# Substitutions in a nanobody against a carrier domain-containing protein

A phenylalanine set in a loop was the most distinctive residue of the site, which also took in a helical stretch bearing leucines, glutamates and an asparagine. The target was a carrier domain-containing protein, possibly just one domain of it, and the binder was a 115-residue nanobody. All structures and binding effects here were computed, and only experiments could confirm them.

Target sequence: MQTLEPTDINARLVAVLEQRFGEAARALPGDADLADALPGFDSLAALEYVNAVEAAFGIEVDFVGDDVRYQFSTLDRTTEYVRERVEDQAA

Starting nanobody: EVQLVESGGGLVQAGESLRLSCAASGSSISSYVAGWYRQPPGKQREGVAAILSDNDTIYAESVKGRFAISKANAKNTVYLQMNSLRPEDTAVYYCKVFRGREAYWGQGTQVTVSS

Modelled complex:
Amino acid sequence: MQTLEPTDINARLVAVLEQRFGEAARALPGDADLADALPGFDSLAALEYVNAVEAAFGIEVDFVGDDVRYQFSTLDRTTEYVRERVEDQAA
Amino acid sequence: EVQLVESGGGLVQAGESLRLSCAASGSSISSYVAGWYRQPPGKQREGVAAILSDNDTIYAESVKGRFAISKANAKNTVYLQMNSLRPEDTAVYYCKVFRGREAYWGQGTQVTVSS
């Protein structure tokens, strides 16, 4: 995985969410809390979202060292987390 | 590579209990997220419970207070204790472990709860 632009990351995250949540995932504001904005986005759905993001970007999420609940709570936070993790792997 | 084998499924009456086991081989699963998923007849697969690599646990709302996930690292095994079973818990139950791009599934075990 090479360097990705934030807008490219965001578009791929939306695609991940759309597979599970359909039209509700479209046009989400970047700062919208996913649990509030997406019906059925409970803790297990959030965990599946984390796994789908890991697969899509080839990253490993650190459940021990990172505040995963916070980092995956909005599209903007997930975008920044992914960007940082991809850059760390590339280094 | 991790191989997962589920056991403990079967036919039970509503209100009874079952304990599912997921024996892992190939590698230790201590650093993986481990979870139980189920596919009810005619429905999509859904998450039931997960135990994170830091040992926090997560449950679907429909099973909270009735199901308990655990693991025994010394046995490389994940468990699902299912109490107060209901007909709507009828499903094929799958074990999954994942870490990054690595995701492994078991073959599934049938649980049938008759009223």

Numbering runs sequentially along each chain, without an antibody scheme. In the starting model, binder V33 in CDR1 lay against target L47 and F63. From CDR2, L52 met target L47 and I58 covered target S43 and L44, while framework Y37 rested on target E48. CDR3 ran across target L47, N51, E54, A55, G58 and E60.

## D56→E

The predicted verdict on D56→E was essentially unchanged binding. This CDR2 aspartate had no lasting contact with the target, whereas glutamate, one methylene longer, formed a salt bridge with target R69. Such a pair may barely repay the cost of desolvating and ordering two flexible side chains. The starting sequence remained the working design.

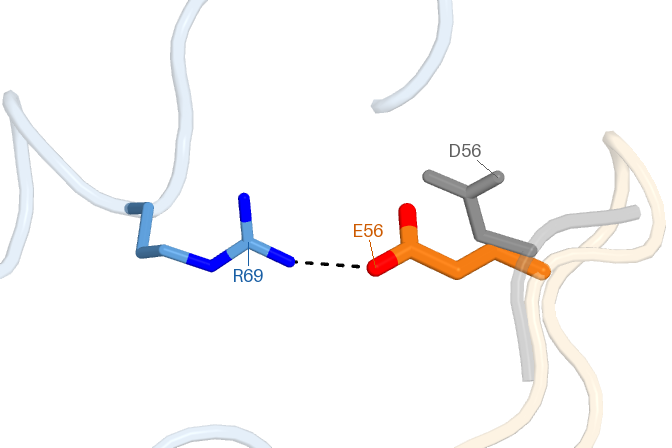
D56→E beside target R69, with the old side chain in gray, the new one in orange and the target in blue. In every panel, a dashed line is a polar contact in that particular model; the description keeps to bonds found in a majority of the models.

## S53→W

Evaluated next, S53→W was predicted to bind far more weakly than the working design. The CDR2 serine had only grazed target F63 and V64, and with tryptophan the nanobody could not be placed reliably. The indole may have been too bulky beside that loop, and the serine stayed.

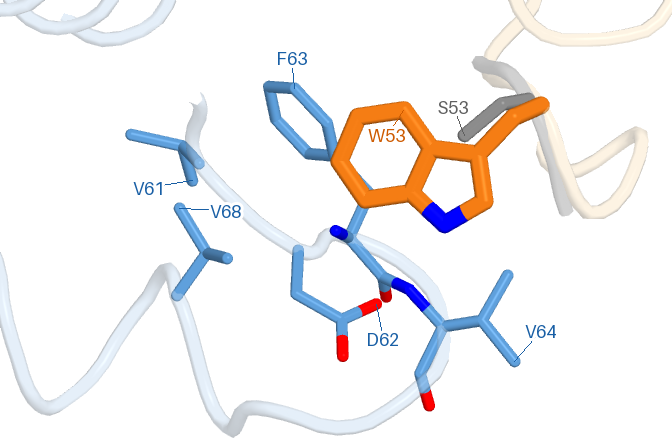
S53→W laid onto the earlier design's pose, with target V61, D62, F63, V64 and V68.

## A50→V and R101→N

For A50→V with R101→N, computed binding was much lower. Binder A50 in CDR2 had lightly touched target L44 and L47, while R101 in CDR3 had hydrogen-bonded to the backbone of target A55 and leaned on G58. The variant gave no dependable pose and was dropped. Valine may have crowded the leucines, or asparagine fallen short of the backbone, but the two effects could not be separated.

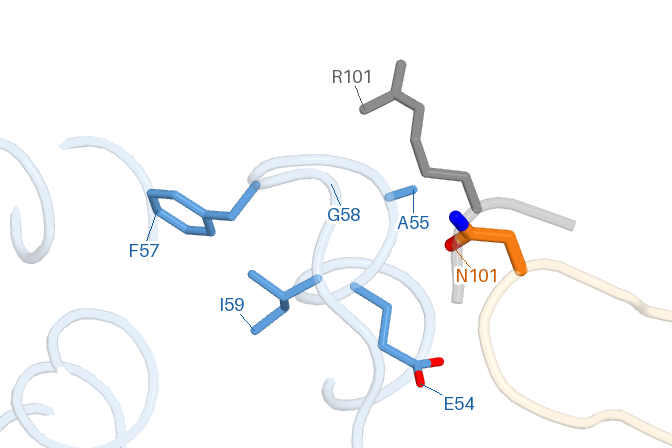
R101→N with target E54, A55, F57, G58 and I59.

## A103→N

Applied to this binder, A103→N was predicted to be strongly beneficial. The CDR3 alanine had made no persistent contact, but asparagine hydrogen-bonded to target N51. Elsewhere, binder D54 settled against target V64. Amides can both donate and accept hydrogen bonds, so two asparagines make natural partners, and this pairing plausibly steadied CDR3 on the helix. The variant became the working design.

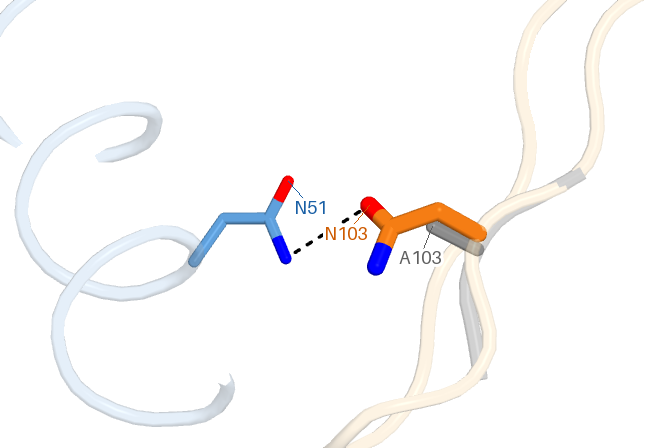
A103→N with target N51.

## I58→S and R99→K

The I58→S and R99→K variant probably bound worse, going by the prediction. Serine still touched target S43 and L44 and added a hydrogen bond to S43, and lysine lay against target E60 as arginine had. However, binder V33 and F98 both lost target L47. The new hydrogen bond apparently did not make up for the lost nonpolar contact, though neither substitution could be blamed individually. Neither was kept.

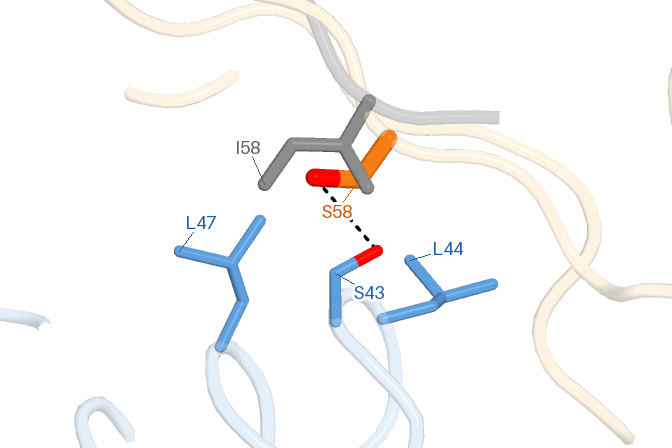
I58→S with target S43, L44 and L47.

## D54→W and R101→Y

For this binder, D54→W with R101→Y hindered predicted binding. In CDR2, tryptophan touched target F63 as well as the aspartate's partner, V64, and in CDR3 tyrosine retained the arginine's contact with target G58. Meanwhile binder V33 came off target F63, and binder R99 off target E60. One or both rings may have displaced neighbors that were already well seated, and the pair was discarded.

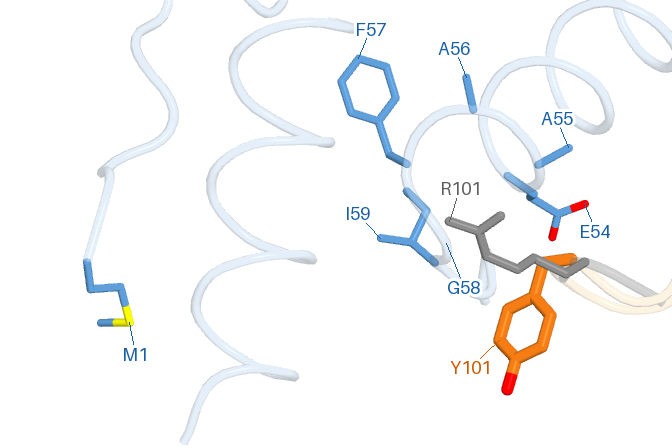
R101→Y with target M1 and the stretch from E54 to I59.

## F98→V and N103→Q

The computed verdict on F98→V with N103→Q was greatly reduced binding. Binder F98 had lain across target L47 and N51, and binder N103 had hydrogen-bonded to that same N51. No trustworthy pose emerged. Removing the ring and lengthening the amide could each have loosened CDR3 from the helix, and the working design kept both residues.

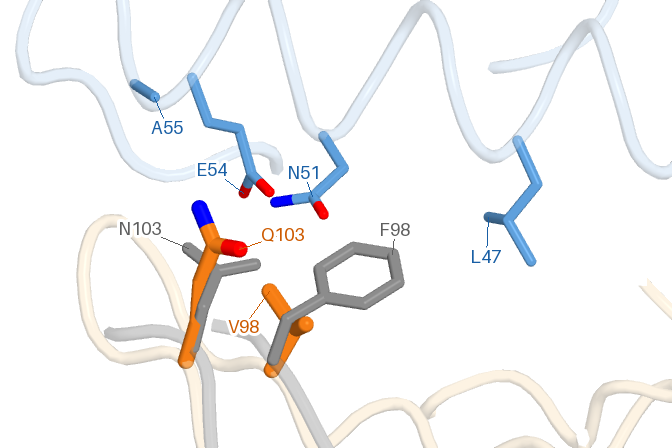
F98→V and N103→Q laid onto the earlier design's pose, with target L47, N51, E54 and A55.

## R99→H

On evaluation, R99→H was expected to bind much more weakly than the working design. Arginine had rested along target E60, whereas histidine only brushed target E54 and E60. Histidine is shorter and mostly uncharged at neutral pH, so it probably lacked the reach or the charge to suit this acidic patch, although arginine had shown no salt bridge there. Arginine was retained.

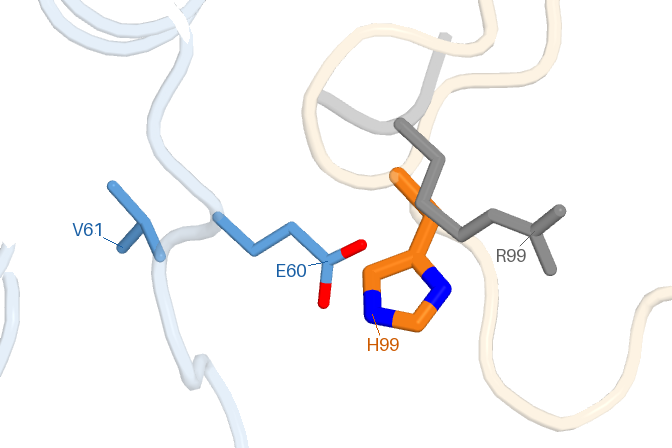
R99→H with target E60 and V61.

## F98→N

For F98→N, modelled binding to the target was far lower. Asparagine still touched target N51 but lost L47, which the phenyl ring had covered. Binder I58 picked up target L47 and binder R101 met target A55, while binder E102 came close to the like-charged target E60. Lost hydrophobic burial, perhaps compounded by that repulsion, seemed the likely cause, and the substitution was rejected.

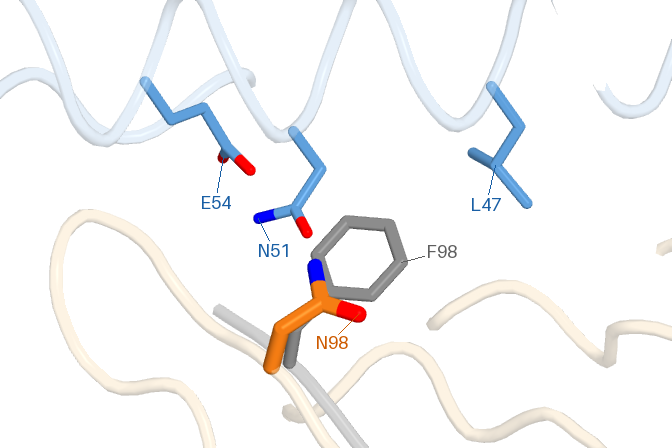
F98→N with target L47, N51 and E54.

## S53→P and I58→L

Applied together, S53→P and I58→L were predicted to benefit binding. Proline sat against target F63, which serine had only skimmed, and leucine reached target L47 while keeping S43 and L44. Target E48 also gained a hydrogen bond from binder Y37 and a salt bridge from binder K96, although binder D54 let go of target V64.

Both substitutions brought nonpolar surface up to nonpolar partners without much added bulk, which may have seated the whole nanobody more closely. Their separate contributions were unknown, and both joined N103 in the working design.

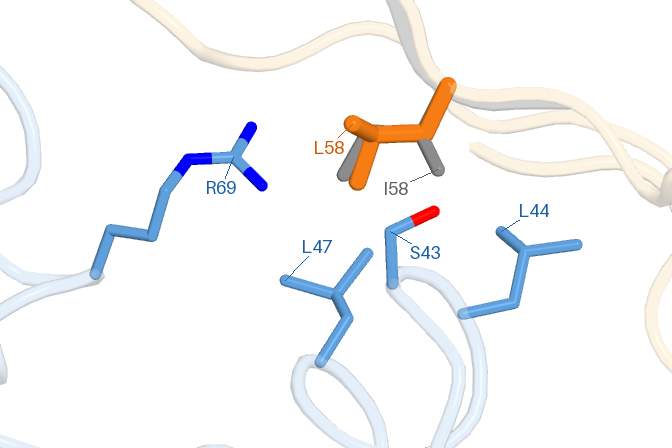
I58→L with target S43, L44, L47 and R69.

## L52→I

The L52→I variant was predicted to bind about equally well. The CDR2 leucine had touched target L47 and F63, and its isomer kept only L47. The contact with F63 was apparently dispensable, perhaps because binder V33 and P53 also covered that ring. With nothing gained, leucine stayed.

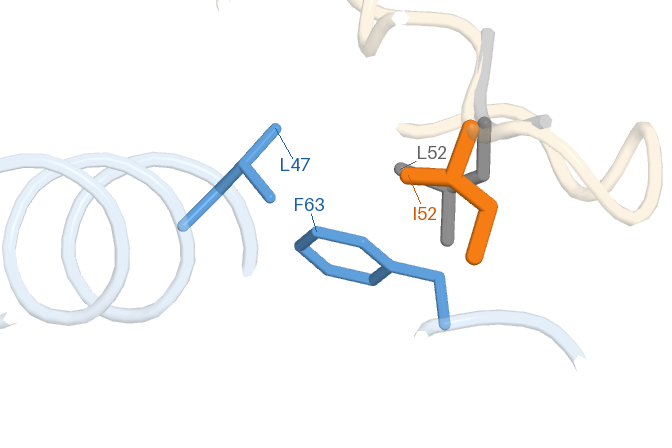
L52→I with target L47 and F63.

## V33→I

For this binder, V33→I severely hindered computed binding. Isoleucine met target L47 and F63 just as valine had, but the surroundings suffered. Binder Y37 lost its hydrogen bond to target E48, binder L52 left target L47, and binder P53 left target F63. One extra carbon seemed enough to prop the surfaces apart, so valine was kept.

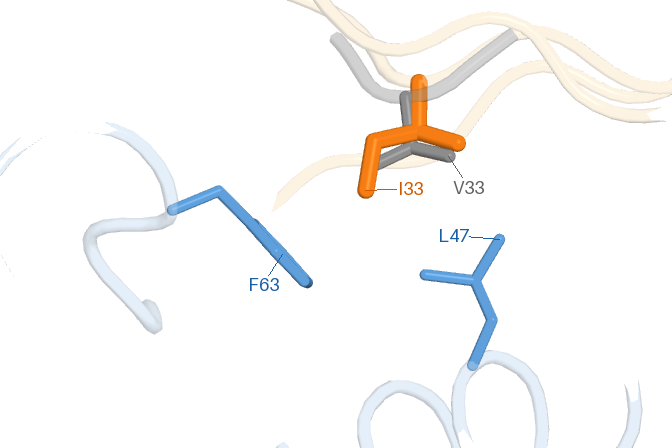
V33→I with target L47 and F63.

## A50→T and P53→Y

The predicted verdict on A50→T with P53→Y was reduced binding. Threonine pressed on target L47, which alanine had scarcely reached. Tyrosine kept the proline's contact with target F63, added V64, and hydrogen-bonded to target D62 and the F63 backbone. Binder D54 and F98 also gained target V64 and F63, respectively.

Against all that, binder V33, L52 and L58 each lost target L47. The variant appeared to have traded enclosure of that leucine for less valuable contacts on the loop, and it was set aside.

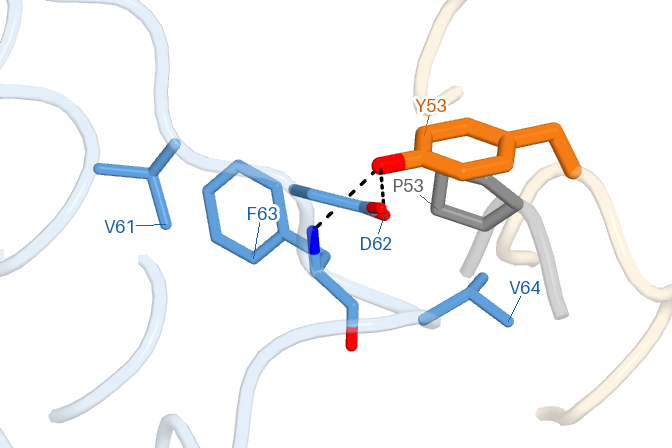
P53→Y with target V61, D62, F63 and V64.

## V33→T

Evaluated against the working design, V33→T was predicted to bind more weakly. Threonine held on to target L47 but lost F63. It has nearly the shape of valine, with a hydroxyl in place of one methyl, and that polar group probably suited these hydrophobic partners poorly. Valine again stayed.

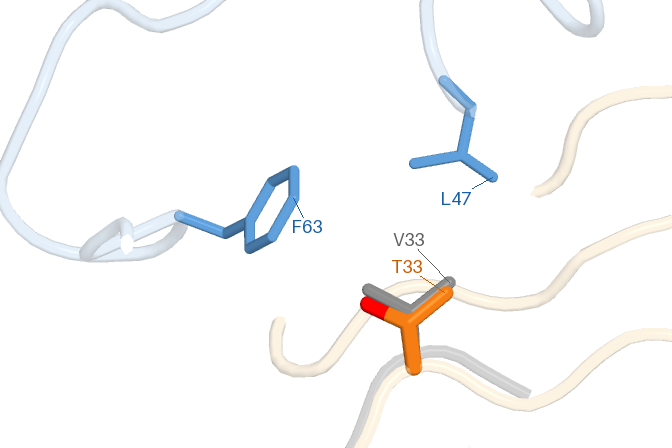
V33→T with target L47 and F63.

## Y59→W and G100→E

For Y59→W with G100→E, predicted binding was sharply lower. Binder Y59 in CDR2 had made only glancing contact with target S43 and L44, while the backbone of G100 in CDR3 had hydrogen-bonded to target E54. The variant had no convincing pose and was not pursued. A glutamate might have been repelled by target E54 and E60 or strained the loop, but the larger ring at binder position 59 could also have been responsible.

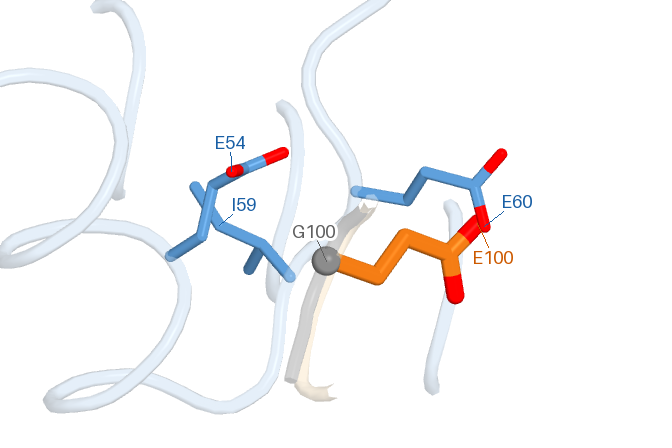
G100→E laid onto the earlier design's pose, with target E54, I59 and E60.

## V33→F

Applied to this binder, V33→F was predicted to be highly detrimental. The ring preserved the valine's contacts with target L47 and F63, yet binder L52, P53 and R99 lost target L47, F63 and E60, respectively. As with isoleucine, a larger side chain seemed to keep its own partners at the expense of other residues, and it was not adopted.

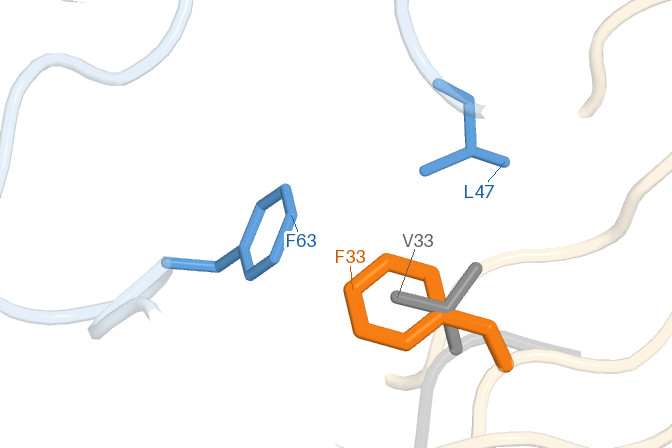
V33→F with target L47 and F63.

## D54→E

The D54→E variant probably bound about equally, according to the calculation. The binder's aspartate had been only marginally in touch with target F63 and V64, and the longer glutamate lay against F63. A charged, flexible side chain presumably gained little from touching that ring, and the working design was unchanged.

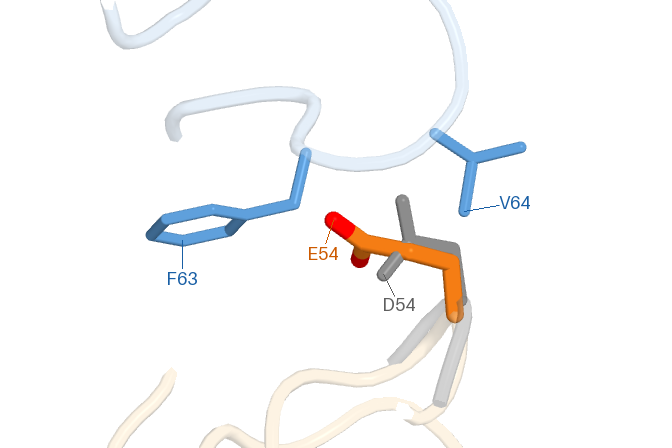
D54→E with target F63 and V64.

## The resulting design and the target's preferences

The best design overall carried S53→P, I58→L and A103→N. It was predicted to bind far better than the starting nanobody, with moderate confidence in the modelled interface.

Final nanobody: EVQLVESGGGLVQAGESLRLSCAASGSSISSYVAGWYRQPPGKQREGVAAILPDNDTLYAESVKGRFAISKANAKNTVYLQMNSLRPEDTAVYYCKVFRGRENYWGQGTQVTVSS

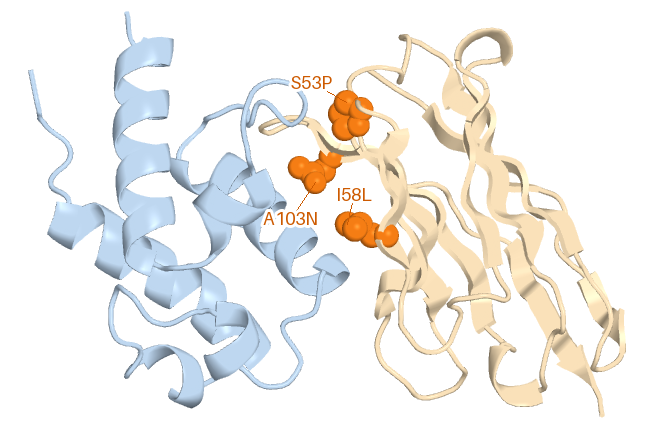
The whole final complex, with the target in pale blue, the binder in pale orange and the side chains that differ from the start as orange spheres.

The predictions favored a closely fitted nonpolar surface over target L47 and F63, built from binder V33, L52, P53, L58 and F98. Position 33 preferred valine to both larger and more polar replacements, and position 98 did much better with its phenyl ring than with asparagine. Position 52 accepted leucine or isoleucine, while P53 and L58 were supported only as a pair.

Around that patch, they favored matched polar groups: binder Y37 and K96 at target E48, binder K96 and N103 at target N51, and the long, basic binder R99 beside target E60. Binder G100 and R101 hydrogen-bonded to target E54 and the A55 backbone, respectively, although neither was varied alone.

The predictions argued against extra bulk at binder position 33, tryptophan at 53, histidine at 99, and changes that gave up coverage of target L47 for contacts elsewhere. Lengthening the acids at binder positions 54 and 56 made little difference. New contacts were favored only when the close fit around target L47 and F63 survived.